User: The target is the oxygen sensor histidine kinase NreB from Herbaspirillum.

Target sequence: MLHDSISGDRHQEALSLAEKIREQERARIARDLHDELGAHLTGIKMALGQLRESLAQPAGMDKPLEHAQYAEKLIDEAGDAMHGIIDDLCPPIVEFGLAEALEWQSRMFTRQTGIVCRQRCAEGLEQLNEFEVISLFRIVREALNNVAKYAQAENATVTVEHDGQILTLRIEDDGRGFDPAAAARGGSGLGNMRRRAQALDGTLQLDTAPGKGTAIRVAVPVAH

Starting minibinder: MKELILNAYKRYSKNPTPENIYRMAFNWKLLKIMGLVTDEEFRKQMRYMKKLFVKAAKKEADQ

The predicted pose of the binder on its target:
């Protein structure tokens, strides 16, 4: 603060931006949790009501068993929804580290989309703190989501390199690309990815043209 | 509740594919969130599962 106010100002801006991103994420998660749990709880209540009516009848046990099975199915679905929200909020794979999280993300991406995704991570990523790991992971996840939605790609790569002071993250695909000027109005995750890079005091560059695929490059200072 | 989560963990640990190790990690995260394990226990298990995950992922890549 005393003499290098430019560096201190960018650090404070990054912390403020990180708080805003975190608050928006919490609000989104709270809405998703409320909506998903509310719907499942209502269904479970209705199924239990139907079970109660079936048990009041002298007929056999087929109807009560069907109602009990349906209630169990709804509980399982609520559990799956909760697991999805928790995975979105604080994915357990991030606890293993960035390289492991990206390996998992690439594997699941290929399984879900059929697009071959390979990852390459330099050694020495264990020095990253939790906020750096989760922020970079969420950038990759959003970039791969865009590949799935828009690229019509056959291949994607995720590359992480560093020189001890600057970490470079690249997400590339061999899809159709687009004109960046024409796509400026998209409700894409690009703004979110740029904000997450800024929260790490980094930058995001987009390199794309029609027929040339798309590359996202993120550069982040990682000197501790 | 802890017992149900741990029984699922035991099932996954018998076949440690990357997917099953991920499910083991999810179950331990749930235990931590619910306050049913200490931070120390959680970190110990995450380090163990990380080693299993790296090994399992390399094994599948070599096939």
């Amino acid at each position: 603060m005393l003499h290098d106010s430019i560096s201190g100002d960018r650090h404070q801006e990054a912390l403020s931006l990180a708080e805003k991103i975190r608050e928006q994420e919490r609000a989104r998660i709270a809405r998703d949790l409320h909506d998903e749990l509310g719907a499942h709880l209502t269904g479970i209540k209705m199924a239990l009501g139907q079970l109660r009516e079936s048990l009041a009848q002298p007929a056999g046990m087929d109807k009560p068993l069907e109602h009990a099975q349906y209630a169990e199915k709804l509980i399982d679905e609520a559990g799956d929804a909760m697991h999805g929200i928790i995975d979105d909020l604080c994915p357990p794979i991030v606890e293993f580290g960035l390289a492991e999280a990206l390996e998992w993300q690439s594997r699941m991406f290929t399984r879900q989309t059929g697009i071959v995704c390979r990852q390459r991570c330099a050694e020495g990523l264990e020095q990253l703190n939790e906020f750096e790991v989760i922020s970079l992971f969420r950038i990759v996840r959003e970039a791969l989501n865009n590949v799935a939605k828009y690229a019509q790609a056959e291949n994607a790569t995720v590359t992480v390199e560093h020189d001890g002071q600057i970490l470079t993250l690249r997400i590339e695909d061999d899809g159709r690309g687009f004109d960046p000027a024409a796509a400026a109005r998209g409700g894409s995750g690009l703004g979110n990815m740029r904000r997450r890079a800024q929260a790490l005091d980094g930058t995001l560059q987009l390199d794309t043209a029609p027929g040339k695929g798309t590359a996202i490059r993120v550069a982040v200072p990682v000197a501790h | 509740m802890k017992e149900l989560i741990l029984n699922a963990y035991k099932r996954y640990s018998k076949n440690p594919t990357p997917e099953n190790i991920y499910r083991m990690a999810f179950n331990w995260k749930l235990l931590k969130i619910m306050g049913l394990v200490t931070d120390e226990e959680f970190r110990k298990q995450m380090r163990y599962m990380k080693k299993l995950f790296v090994k399992a992922a390399k094994k599948e890549a070599d096939q």

All structures and effects here come from computation and are not experimental measurements.

What does E19R do? The binder's Glu19 lies against the target's Trp104 and forms a salt bridge with Arg111.

Model: It is predicted to destabilize the complex, and no reliable binding mode emerges. Reversing the charge probably turns attraction to Arg111 into repulsion. The starting design remains the running best.

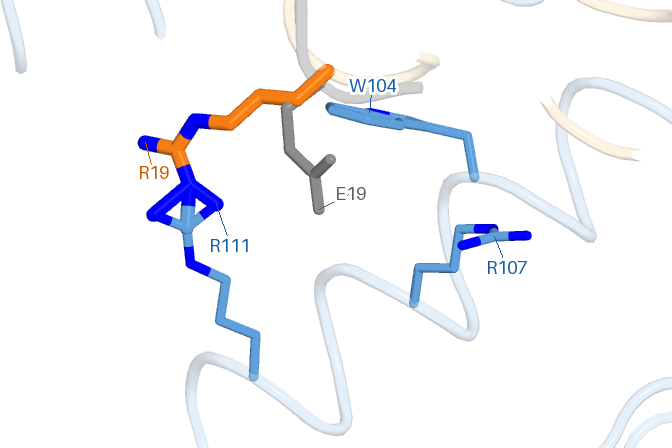
E19R beside target Trp104, Arg107 and Arg111, with the old side chain gray, the new one orange and target residues blue. Throughout, dashed lines are the polar contacts of just the one model drawn; a bond that most other predictions lack is treated as absent in the text.

User: What about F26H+I33L+F53Y? Phe26 touches target His83, Ile86 and Pro92, Ile33 has no lasting contact, and Phe53 sits among target Ile93, Phe96, Glu100, Glu103 and Trp104.

Model: The calculation favors this variant, which becomes the running best. Both new rings keep the old contacts and add hydrogen bonds: His26 to target Asp87 and the His83 backbone, Tyr53 to Glu103 and the Trp104 backbone. Leu33 grazes target Leu89. Polar rings plausibly suit these partly polar sites, though no substitution can be credited alone.

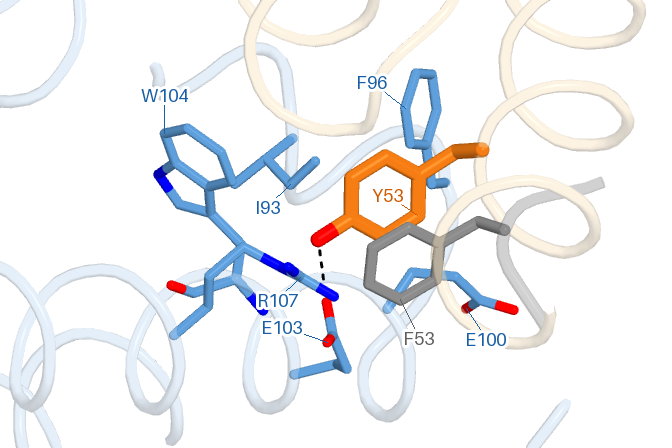
F53Y among target Ile93, Phe96, Glu100, Glu103 and Trp104.

User: And M46I+K50F? Met46 contacts target Pro92, Glu95 and Phe96, while Lys50 rests against Phe96 and hydrogen-bonds to its backbone.

Model: This is far inferior by the score and is dropped. The binder cannot be placed with confidence. Phenylalanine cannot supply lysine's hydrogen bond, and branched isoleucine may fit less well than flexible methionine.

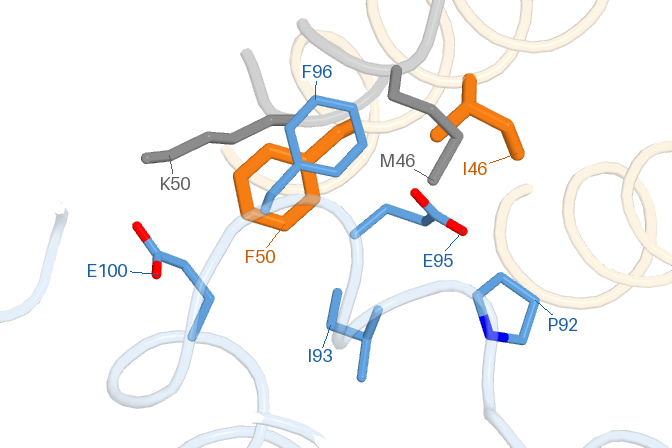
M46I+K50F near target Pro92, Glu95 and Phe96.

User: How does K29L+Y53E fare? Lys29 touches target Cys90 and Pro92 and pairs with Glu95. Tyr53 has the ring contacts and hydrogen bonds just described.

Model: The pair is strongly disfavored and discarded, with the binding mode left uncertain. Glu53 would remove the ring and bring negative charge near target Glu100 and Glu103, a likely problem, although Leu29 could contribute.

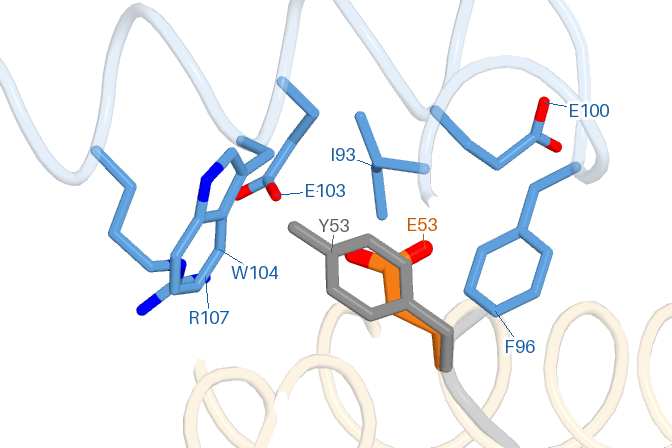
Y53E laid onto the earlier design's pose, near target Phe96, Glu100, Glu103 and Trp104.

User: What if Y53V alone replaces that ring, which spans target Ile93, Phe96, Glu100, Glu103 and Trp104?

Model: It is predicted to destabilize the complex greatly, so tyrosine stays. Val53 reaches only Phe96, and binder Ile21 and Val54 also lose their contacts. Valine seems too small to fill the site and support the surrounding interface.

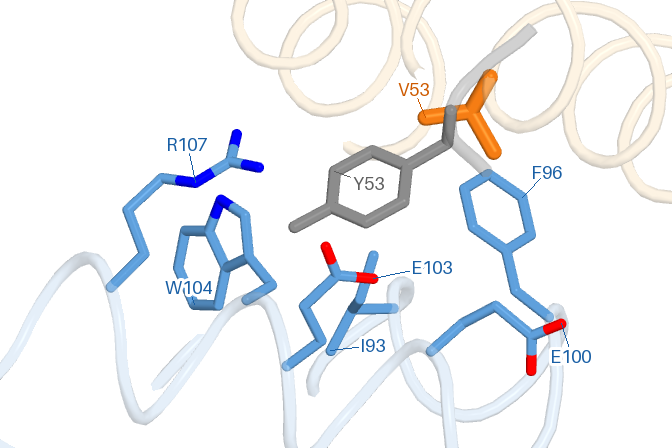
Y53V with target Ile93, Phe96, Glu100, Glu103 and Trp104.

User: What happens with Y22Q? Tyr22 hydrogen-bonds to target Asp87 and leans on Ile93 and Trp104.

Model: The calculation is essentially indifferent, and Tyr22 is retained. Gln22 keeps both packing partners but loses the hydrogen bond. New contacts elsewhere, including a hydrogen bond from binder Asn27 to target His83, may compensate.

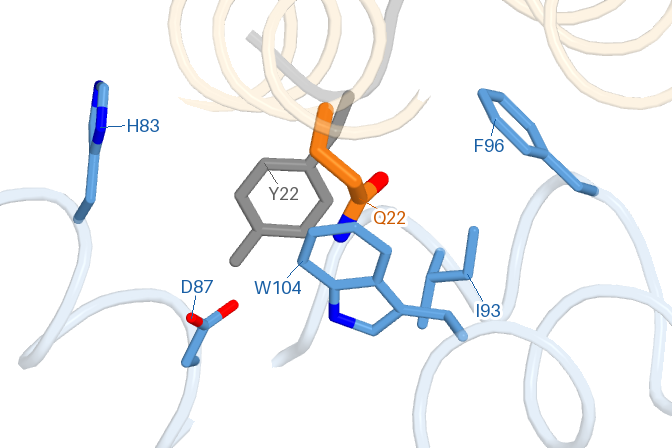
Y22Q near target Asp87, Ile93 and Trp104.

User: And N27L+L30H+M46E? Asn27 has no persistent partner, Leu30 brushes target Met82, and Met46 lies against Pro92, Glu95 and Phe96.

Model: By the score this is much inferior to the running best, and it is set aside. Leu27 makes no lasting contact, and His30 settles against Met82. Glu46 loses Pro92 and sits close to the like-charged Glu95. That repulsion is a plausible cause, but is not isolated.

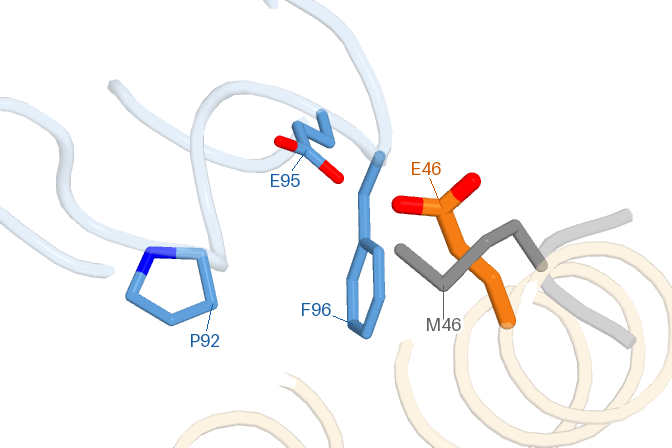
M46E beside target Pro92, Glu95 and Phe96.

User: What about E60F? Glu60 forms a salt bridge with target Arg107.

Model: Predicted stability is about the same, and the running best keeps Glu60. Phe60 hydrogen-bonds to Arg107 through its own backbone, suggesting that this salt bridge is replaceable.

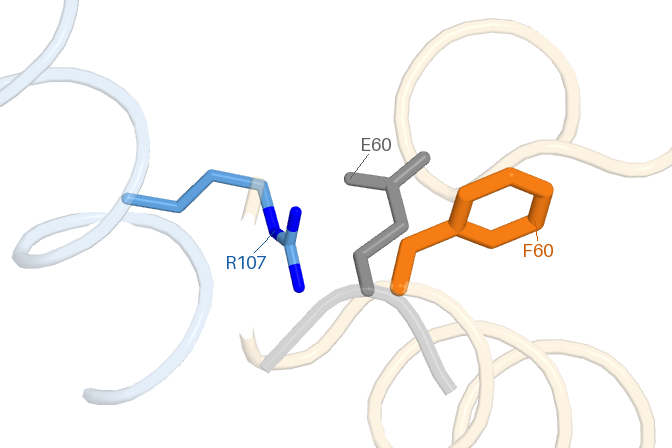
E60F beside target Arg107.

User: What does K29M do? Lys29 contacts target Cys90 and Pro92 and makes a salt bridge with Glu95.

Model: It is predicted to stabilize the complex and joins the running best. Met29 gives up the salt bridge, keeps Cys90 and Pro92, and adds Ile86. A flexible, nonpolar chain apparently suits this hydrophobic patch better than a charged one. Leucine here was only tried alongside Y53E, so its own effect is unknown.

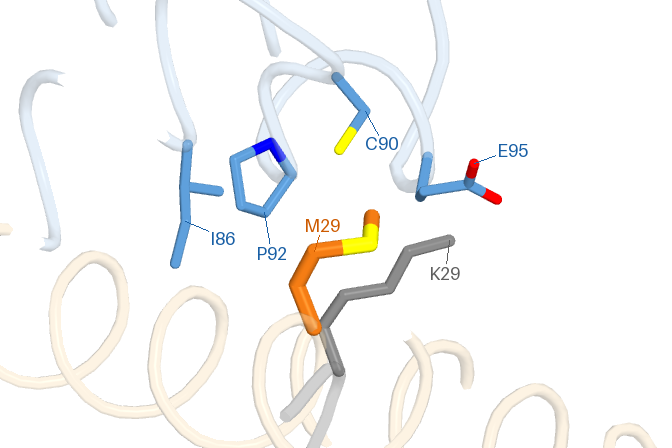
K29M among target Ile86, Cys90, Pro92 and Glu95.

User: How about R23S+K50Y+E60R? Arg23 touches target His83, Lys50 engages Phe96 and its backbone, and Glu60 pairs with Arg107.

Model: The calculation strongly disfavors the set, which is not kept. No dependable arrangement of the complex is found. A ring at position 50 may fit poorly, Arg60 may repel target Arg107, and serine may be too short to reach His83.

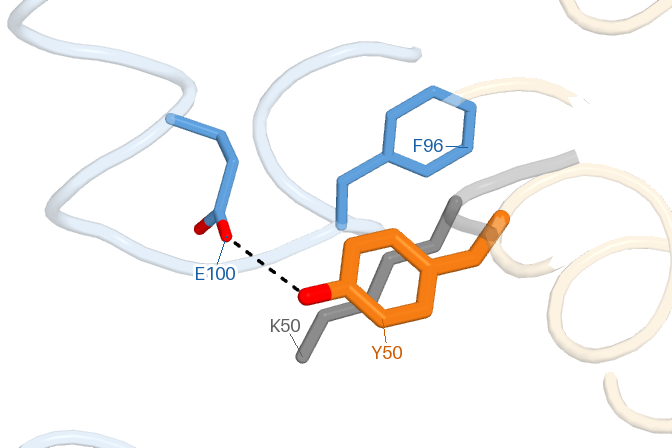
K50Y near target Phe96 and Glu100.

User: And P18H+I21L? Pro18 rests against target Arg107, and Ile21 against Phe96.

Model: A large destabilization is predicted, so both originals stay. His18 touches Trp104 and Arg107 and hydrogen-bonds to the latter, but Leu21 loses Phe96. Binder Arg23 also loses His83, and Tyr53 its packing with Glu103. The lost packing may outweigh the added bond.

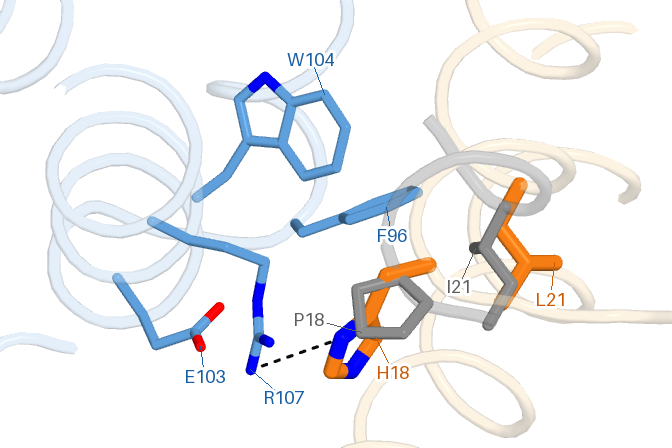
P18H+I21L with target Phe96, Trp104 and Arg107.

User: What comes of V54N+E60W? Val54 contacts target Glu100, and Glu60 has its salt bridge to Arg107.

Model: This variant is far inferior by the score and is left behind. Trp60 spreads over target Trp104, Arg107 and Met108, while Asn54 only skims Glu100. Binder Pro18, Ala25 and Tyr53 each lose packing. Since phenylalanine was tolerated at 60, the cause may be tryptophan's greater bulk or the polar Asn54.

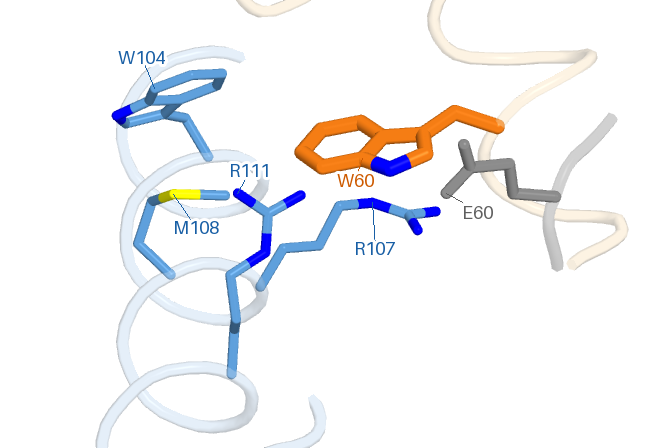
E60W near target Trp104, Arg107 and Met108.

User: What about L33Y? The binder's Leu33 now lies against target Cys90.

Model: It is disfavored, and leucine stays. Tyr33 leaves Cys90 for the target's own Ile29 and Leu33, while binder Arg23 loses His83. The larger ring may not fit beside Cys90.

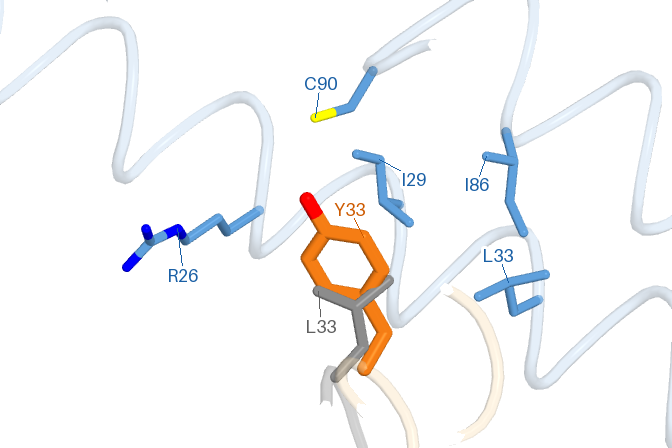
L33Y near the target's Ile29, Leu33 and Cys90.

User: And R23T+K50Q+V54I? Arg23 touches target His83, Lys50 contacts Phe96 and bonds to its backbone, and Val54 meets Glu100.

Model: These are predicted to destabilize the complex and are not carried forward. Thr23 hardly reaches His83, but Gln50 and Ile54 preserve the old interactions, so contacts explain little. Removing positive charge near an acidic surface might matter.

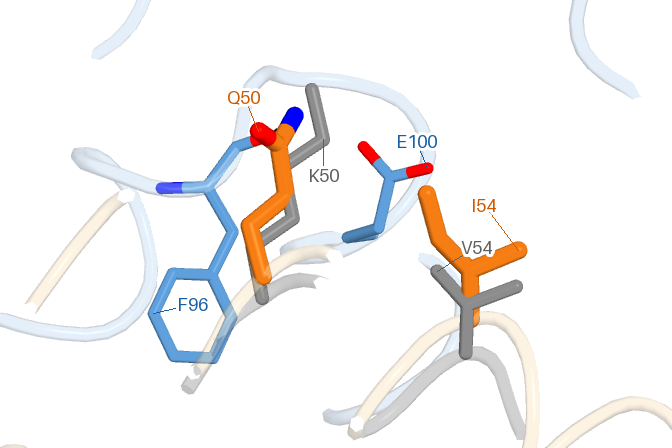
K50Q+V54I beside target Phe96 and Glu100.

User: What does N27Y+A57V do? Asn27 just grazes target His83, and the Ala57 backbone hydrogen-bonds to Arg107.

Model: The pair is superior by the score and enters the running best. Tyr27 lies against His83, Val57 meets Glu103 in place of the bond to Arg107, and binder Glu19 gains a salt bridge with Arg107. Both larger side chains probably fill space at the interface edges, though their shares cannot be separated.

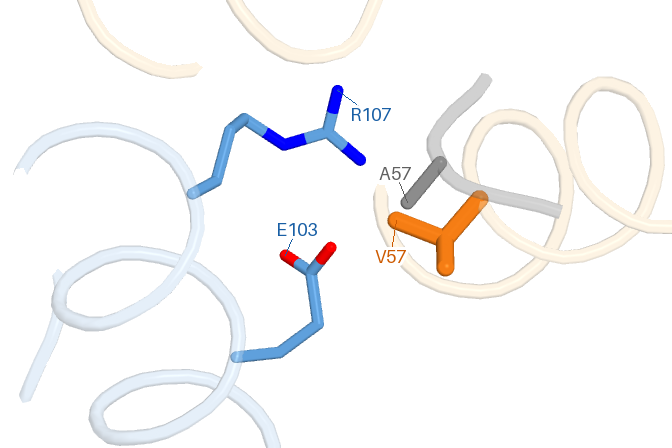
A57V near target Glu103 and Arg107.

User: Which design is best overall?

Model: The one carrying F26H+N27Y+K29M+I33L+F53Y+A57V. It is far superior to the start by the score, and its interface is predicted with confidence.

Final sequence: MKELILNAYKRYSKNPTPENIYRMAHYWMLLKLMGLVTDEEFRKQMRYMKKLYVKAVKKEADQ

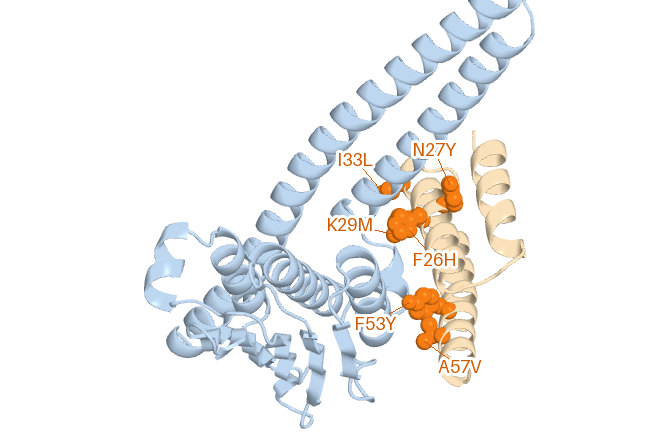
The whole final complex, with the target pale blue, the binder pale orange and side chains that differ from the start as orange spheres.

User: What does this target want from a binder?

Model: The predictions favor an interface carried by the binder's second and third helices. Position 53 needs a large aromatic side chain, with tyrosine spanning target Ile93, Phe96 and Trp104 and hydrogen-bonding to Glu103. Binder Ile21, Ala25, Met46, Met49 and Lys50 surround target Phe96, and every variant that altered 21, 46 or 50 was disfavored, though always with other substitutions present.

The patch at target Ile86, Cys90 and Pro92 favors methionine over lysine at 29, and leucine over tyrosine at 33. Position 19 favors an acid facing target Arg107 and Arg111. His26, Tyr27 and Val57 are supported only as parts of combinations, while positions 22 and 60 each tolerated a substitution.

The calculations argue against a small residue at 53 and a positive charge at 19. Less directly, they discourage acids at 46 or 53 and rings at 50, along with added contacts that come at the cost of existing packing.